# Fitting a helical minibinder to an AIG2-like domain

A tyrosine sat in a loop near the end of our target's chain, just beyond a helix crowded with charged residues. That target was a gamma-glutamylcyclotransferase AIG2-like domain-containing protein from Lachnospiraceae, and its partner was a 90-residue minibinder. All the structures and binding outcomes here were computed, and none was measured.

Here is the target: MIYLLTYDGYMKEEKIQEICPSAKLFMQCGLKDCTLEFHRFYETAMPTLEQGEEIVPAVIWKLEESDLKNMEAIYPNEIYQKTNWNLKTEKGVLDVMVFLMRETPFAFPKEKEVEAMEEAYEEHSFDYSSVENALDRAKDREEAYGTLYPGTDR

And here is the starting design: SEELDEEQREKRRRAIEYLVEEIRNFLERYGDVEDEELREILDELEEILEKMEEALEEEDYEAVSVEILKRAIDLIFEFIVLYYARRRAR

The tyrosine was the target's Y145. Binder helix 1 lay against it and reached across to target E103, while helix 3 ran from it past the target's P105 and R40 to E78. Each candidate was made from the best design so far, which I'll call the parent, and compared with it.

## Along helix 3

In the presence of V81S/R88F, predicted binding appeared greatly diminished. In the parent, V81 rested against target E78, and R88 grazed target N77 and E78. The candidate could not be placed reliably, so I can't say whether the small polar serine or the swap of a charge for a ring mattered more. The parent stayed.

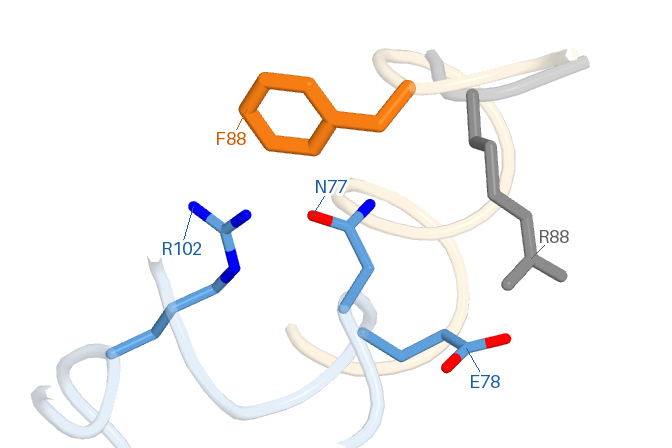
R88F overlaid on the parent's pose near target N77, E78 and R102, with the old side chain gray, the new one orange and target residues blue. In every panel, a dashed line is a polar contact in that particular model; some don't hold up in repeat predictions, and the text doesn't count them.

I73K/I76K — predicted call: far worse. Both isoleucines had leaned on target P105, with I73 also meeting target Y145. K73 kept Y145 and formed a salt bridge with target E142, but K76 found no lasting partner. The binder shifted, and its F77 lost target F41. Removing hydrophobic cover from the proline may have unsettled the helix, and the pair was dropped.

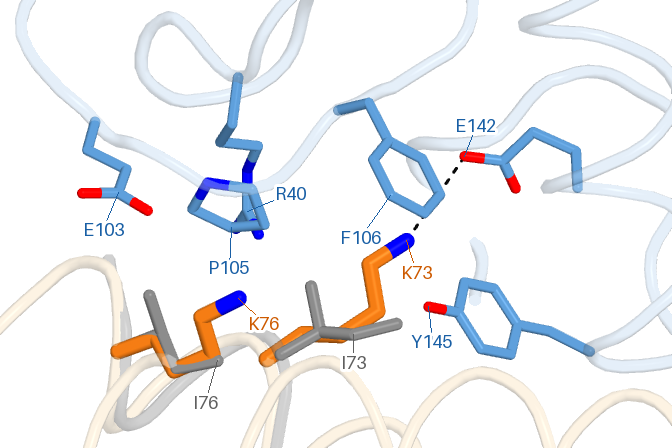
I73K/I76K with target R40, E103, P105, F106, E142 and Y145.

Looking at I80L, the predicted binding verdict was unfavorable. The parent's I80 lay against target R102 and T104, whereas leucine met E103 and T104. The side chains were equal in size, so the position of the branch, and with it the R102 contact, probably mattered. Isoleucine remained.

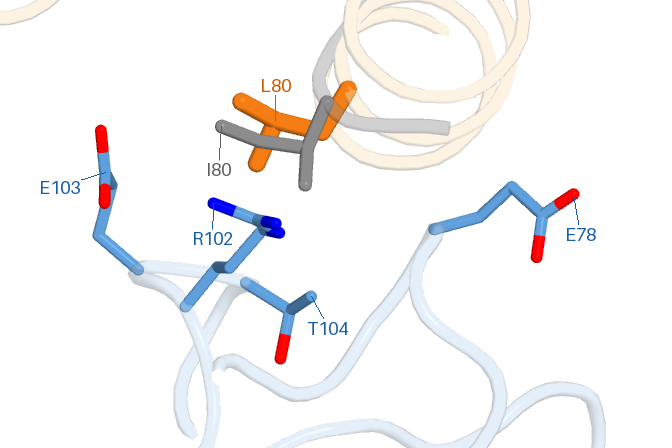
I80L beside target E78, R102, E103 and T104.

With I73K alone, modelled binding appeared enhanced. Lysine kept the isoleucine's contacts with target P105 and Y145, and added hydrogen bonds to Y145 and the backbone of target F106. Binder I80 also gained target E103, while binder L19 lost Y145. A long, flexible chain seemed to suit this spot, which cast suspicion on I76K in the earlier pair. This candidate became the parent.

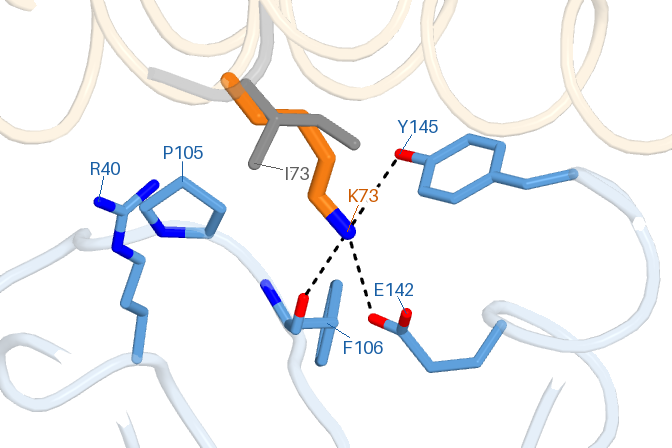
I73K among target R40, P105, F106, E142 and Y145.

K70Y/I80L — computed call: worse. K70 had only skimmed target L148 and Y149, and tyrosine settled against Y149. But L80 again gave up target R102, and binder F77 lost target P105. Since I80L had been costly by itself, the tyrosine's own effect stayed uncertain. Neither edit was kept.

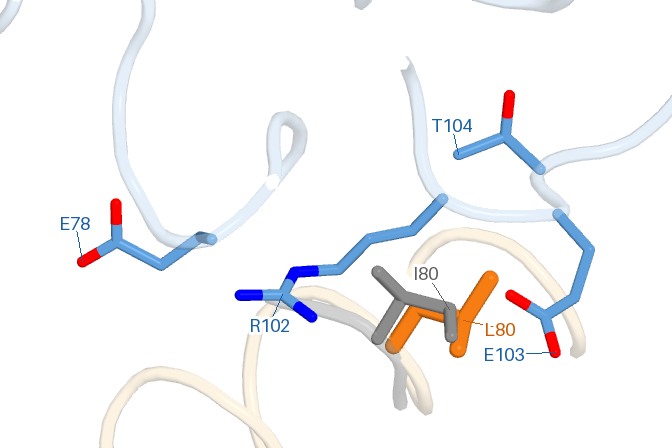
The I80L edit with target E78, R102, E103 and T104.

## Around the target's P105 and R40

Looking at A15Q/E22S, both in helix 1, the predicted verdict was strongly unfavorable. A15 had nestled against target A144 and Y145, while E22 touched target P105 and hydrogen-bonded to the F106 backbone. Glutamine may have crowded its site, or serine may have fallen short of that backbone, but there was no trustworthy pose in which to check. The parent stood.

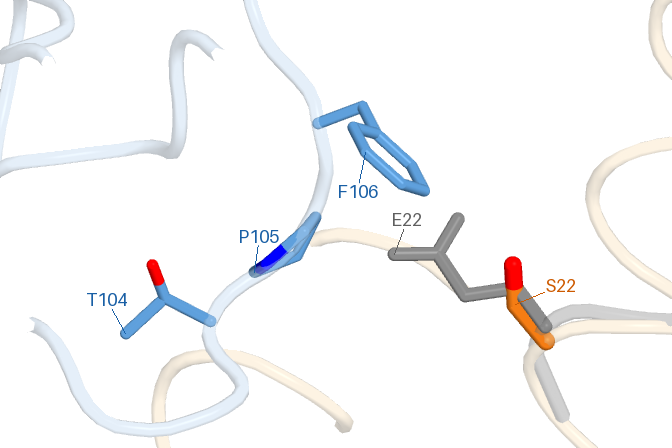
E22S overlaid on the parent's pose, near target T104, P105 and F106.

In the presence of F77A, predicted binding appeared sharply diminished. From helix 3, the phenylalanine had reached into a pocket lined by target R40, F41, Y42, I79, T104 and P105. Alanine merely brushed R40 and P105, and binder K11 also lost target A144. This lone edit suggested that filling the pocket supplied much of the grip, and F77 was retained.

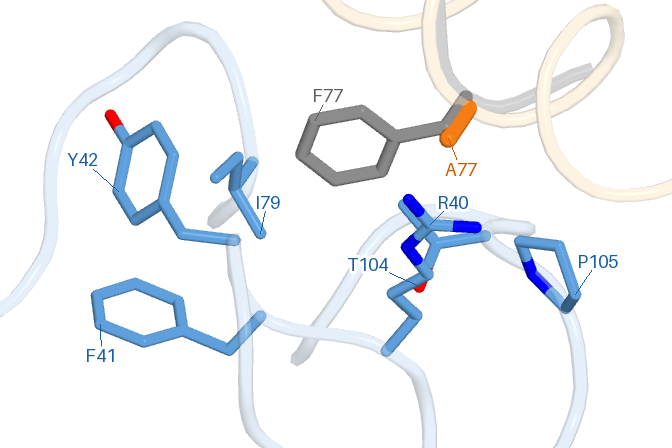
F77A among target R40, F41, Y42, I79, T104 and P105.

E22D/A85S — predicted call: no real difference. The shorter aspartate lost the glutamate's contact with target P105 and its hydrogen bond to the F106 backbone. On helix 3, serine made only glancing contact with target E78, where alanine had rested. Those interactions therefore looked dispensable, which weakened the lost hydrogen bond as an explanation for A15Q/E22S. The parent was unchanged.

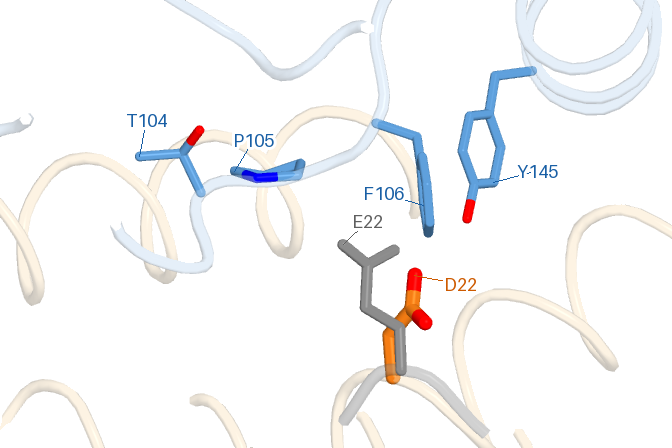
E22D near target T104, P105, F106 and Y145.

For K73M/R88K, the computed binding verdict was neutral. Methionine gave up the hydrogen bonds of K73 but still lay along target P105 and Y145, and reached T147 too. K88 had a fainter contact with target N77 than arginine had. I took this to suggest that a long, unbranched chain at binder position 73 could serve without a charge, though the edits weren't separated. Neither was carried forward.

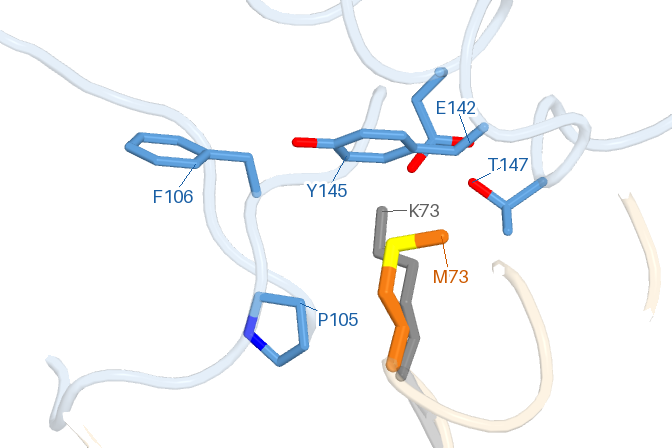
K73M with target P105, F106, E142, Y145 and T147.

With K73L/A85L, modelled binding appeared greatly diminished. K73 had linked target P105, F106 and Y145, and A85 had sat against target E78. Leucine brought a branch to the first site and bulk to the second. Either might have fitted poorly, but no dependable pose emerged to tell us, and both were discarded.

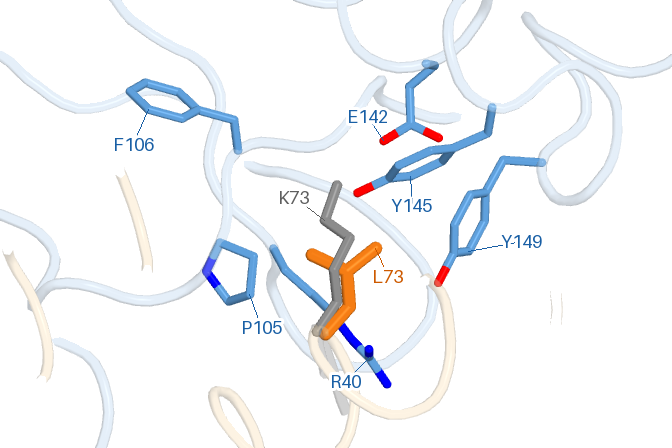
K73L overlaid on the parent's pose, among target R40, P105, F106, E142, Y145 and Y149.

R29E/F77Y — predicted call: about the same. On helix 1, a salt bridge with target E103 gave way to neighboring negative charges. Y77 kept target R40, T104 and P105, and traded the other pocket contacts for a hydrogen bond to the Y42 backbone. Another aromatic ring seemed acceptable, although the contacts didn't explain why the charge reversal carried no evident cost. The parent stayed.

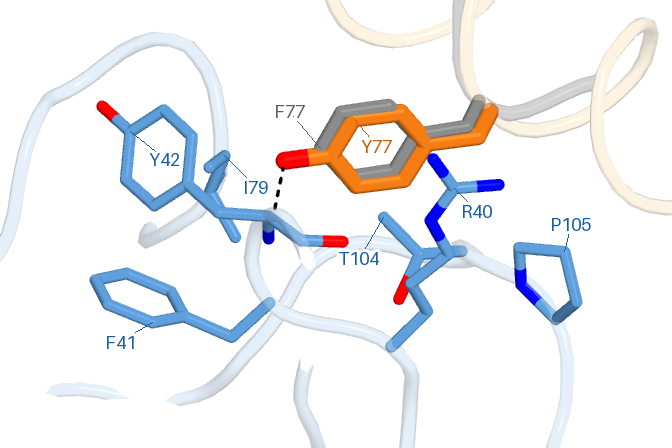
F77Y with target R40, F41, Y42, I79, T104 and P105.

Looking at K73A/F77I, the modelled verdict was strongly unfavorable. Alanine removed the chain that had reached the target's F106 backbone, and isoleucine removed the ring from the pocket beside target R40. The binder's placement was too uncertain to read new contacts. F77A made the missing ring a plausible cause, without clearing K73A, and the pair was set aside.

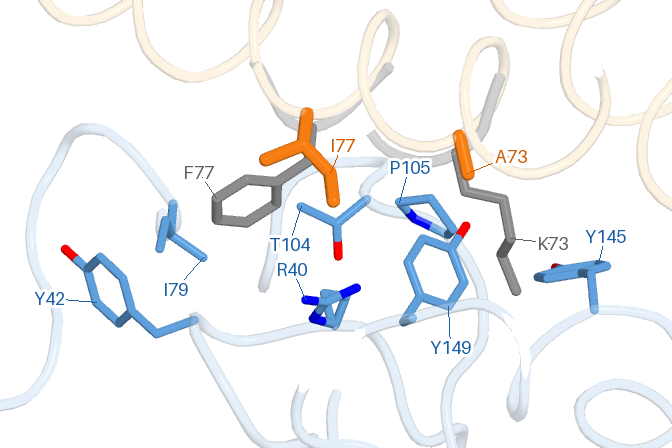
K73A/F77I with target R40, Y42, I79, T104, P105, Y145 and Y149.

## The target's Y145 loop

In the presence of A15W/K73V, predicted binding appeared diminished. Where alanine had touched target A144 and Y145, tryptophan spread from Y145 through L148 and hydrogen-bonded to the Y145 backbone. V73 met target P105 and L148 but lacked the lysine's hydrogen bonds. The binder moved, separating its Y18 from target R141 and its E22 from P105. The new contacts may have come at the expense of the overall fit, and neither edit was kept.

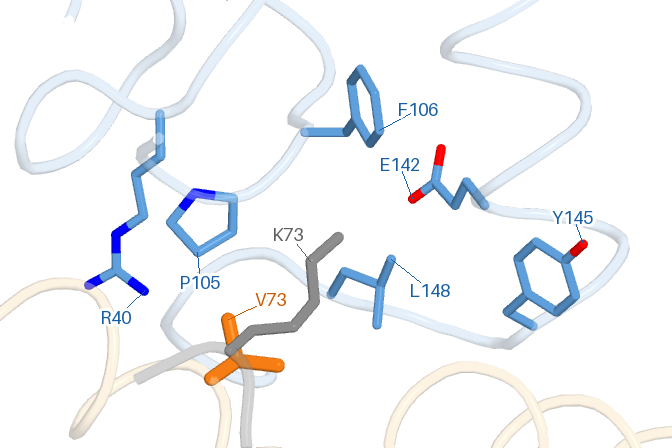
K73V near target R40, P105, F106, E142, Y145 and L148.

L19I/L69Y — predicted call: better. On helix 1, L19 had only grazed target Y145, and isoleucine made no stable contact. On helix 3, Y69 preserved the leucine's contact with Y145 and added a hydrogen bond to the backbone of target R141. Binder K11 gained a salt bridge with target E143 and binder R12 met Y145, while binder K11 and A15 left target A144 and binder K73 no longer lay against Y145. The new hydroxyl was a tempting explanation, but the edits came together, and both entered the parent.

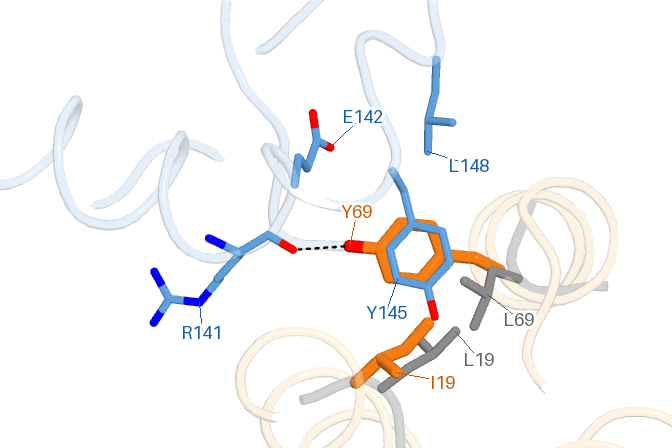
L19I/L69Y with target R141, E142, Y145 and L148.

Looking at V66L/V81R, the computed binding verdict was favorable. Near the start of helix 3, leucine kept the valine's contact with target Y145 and extended to L148, although binder V64 stopped resting on Y145. Farther along, V81 had scarcely reached target E78 and I79, whereas arginine lay against target Y42. Extra reach may have helped at either site, and this candidate became the parent.

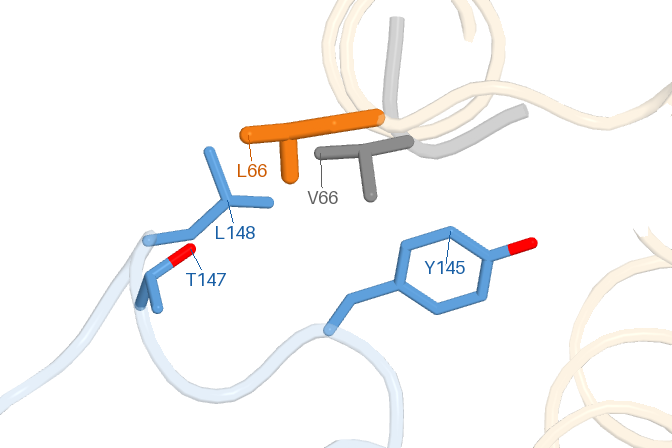
V66L beside target Y145, T147 and L148.

## The target's E103 loop and the adjoining pocket

With Y30F/I76D, predicted binding appeared diminished. On helix 1, phenylalanine still touched target E103 but lacked the hydroxyl that had hydrogen-bonded to it. D76 stayed against target P105, putting a charge where isoleucine had offered a nonpolar surface. Binder L66 also traded target L148 for T147, and binder Y18 lost target D140. Either edit could have been responsible, and the parent was retained.

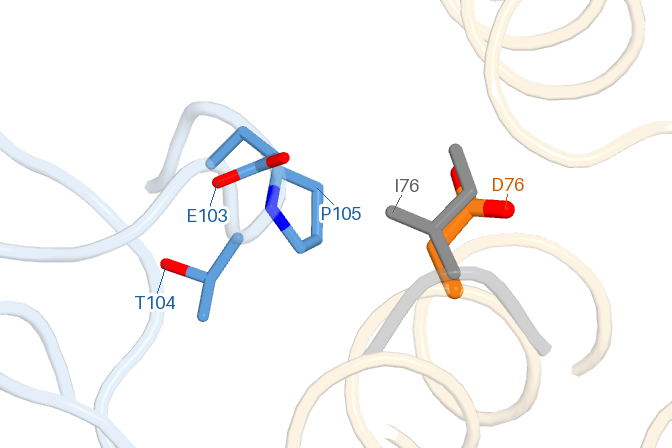
I76D with target E103, T104 and P105.

Y69I/F77V — predicted call: far worse. In this parent, Y69 hydrogen-bonded to target E142 and the R141 backbone, and lay against E142, Y145 and L148. Isoleucine kept only Y145. In the pocket, V77 held on to just target R40 and P105. Swapping both rings for short, branched chains probably loosened separate anchors at once, and the pair was rejected.

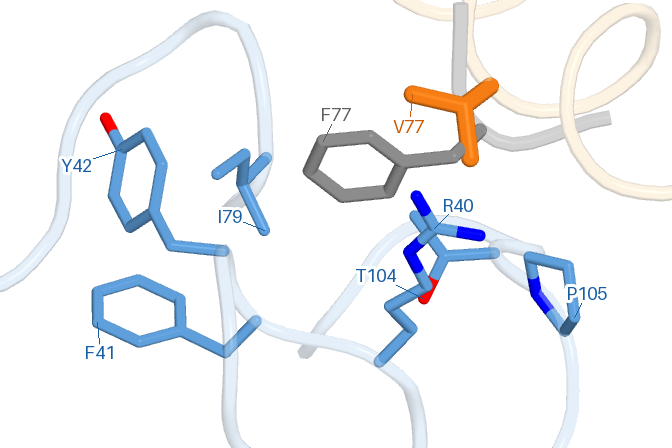
F77V among target R40, F41, Y42, I79, T104 and P105.

## The whole interface

The best design overall was the V66L/V81R candidate, which carried L19I/V66L/L69Y/I73K/V81R and was predicted to bind far better than the start, with a confidently modelled interface.

Its sequence was: SEELDEEQREKRRRAIEYIVEEIRNFLERYGDVEDEELREILDELEEILEKMEEALEEEDYEAVSLEIYKRAKDLIFEFIRLYYARRRAR

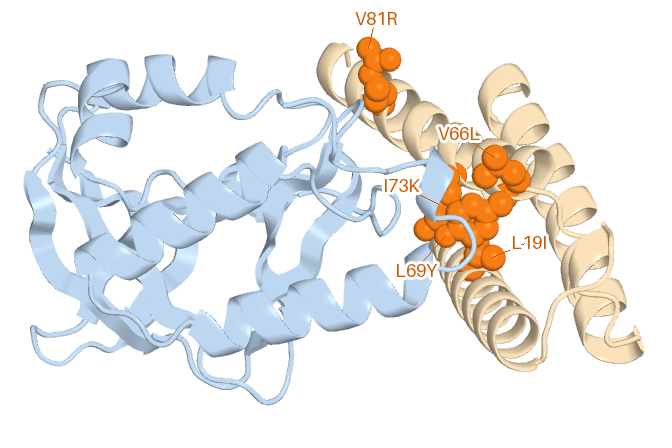
The whole final complex, with the target pale blue, the binder pale orange and side chains that differ from the start as orange spheres.

So what did this target want? The predictions favored an aromatic ring at binder position 77, in the pocket between target R40, Y42 and P105. Phenylalanine served, tyrosine was tolerated in a pair, and every candidate lacking the ring fared far worse. Nearby on the binder, they favored isoleucine over leucine at 80, hydrophobic I76 against the target's proline, and a long, unbranched chain at 73. Lysine there was the only improvement isolated to one edit, and it ended up bonded to the target's F106 backbone and E142, though methionine did about as well in a pair.

Toward the edges, the predictions favored binder Y69 and L66 around target Y145, and binder R81 against target Y42, each supported only by a paired edit. On similarly shared evidence, they discouraged a charge at binder position 76, a bulky replacement for A15, and short or branched chains at 73. The binder's R29 salt bridge and E22 hydrogen bond looked negotiable. Above all, the predictions favored keeping the middle of helix 3 snug against the target while extending its reach on either side.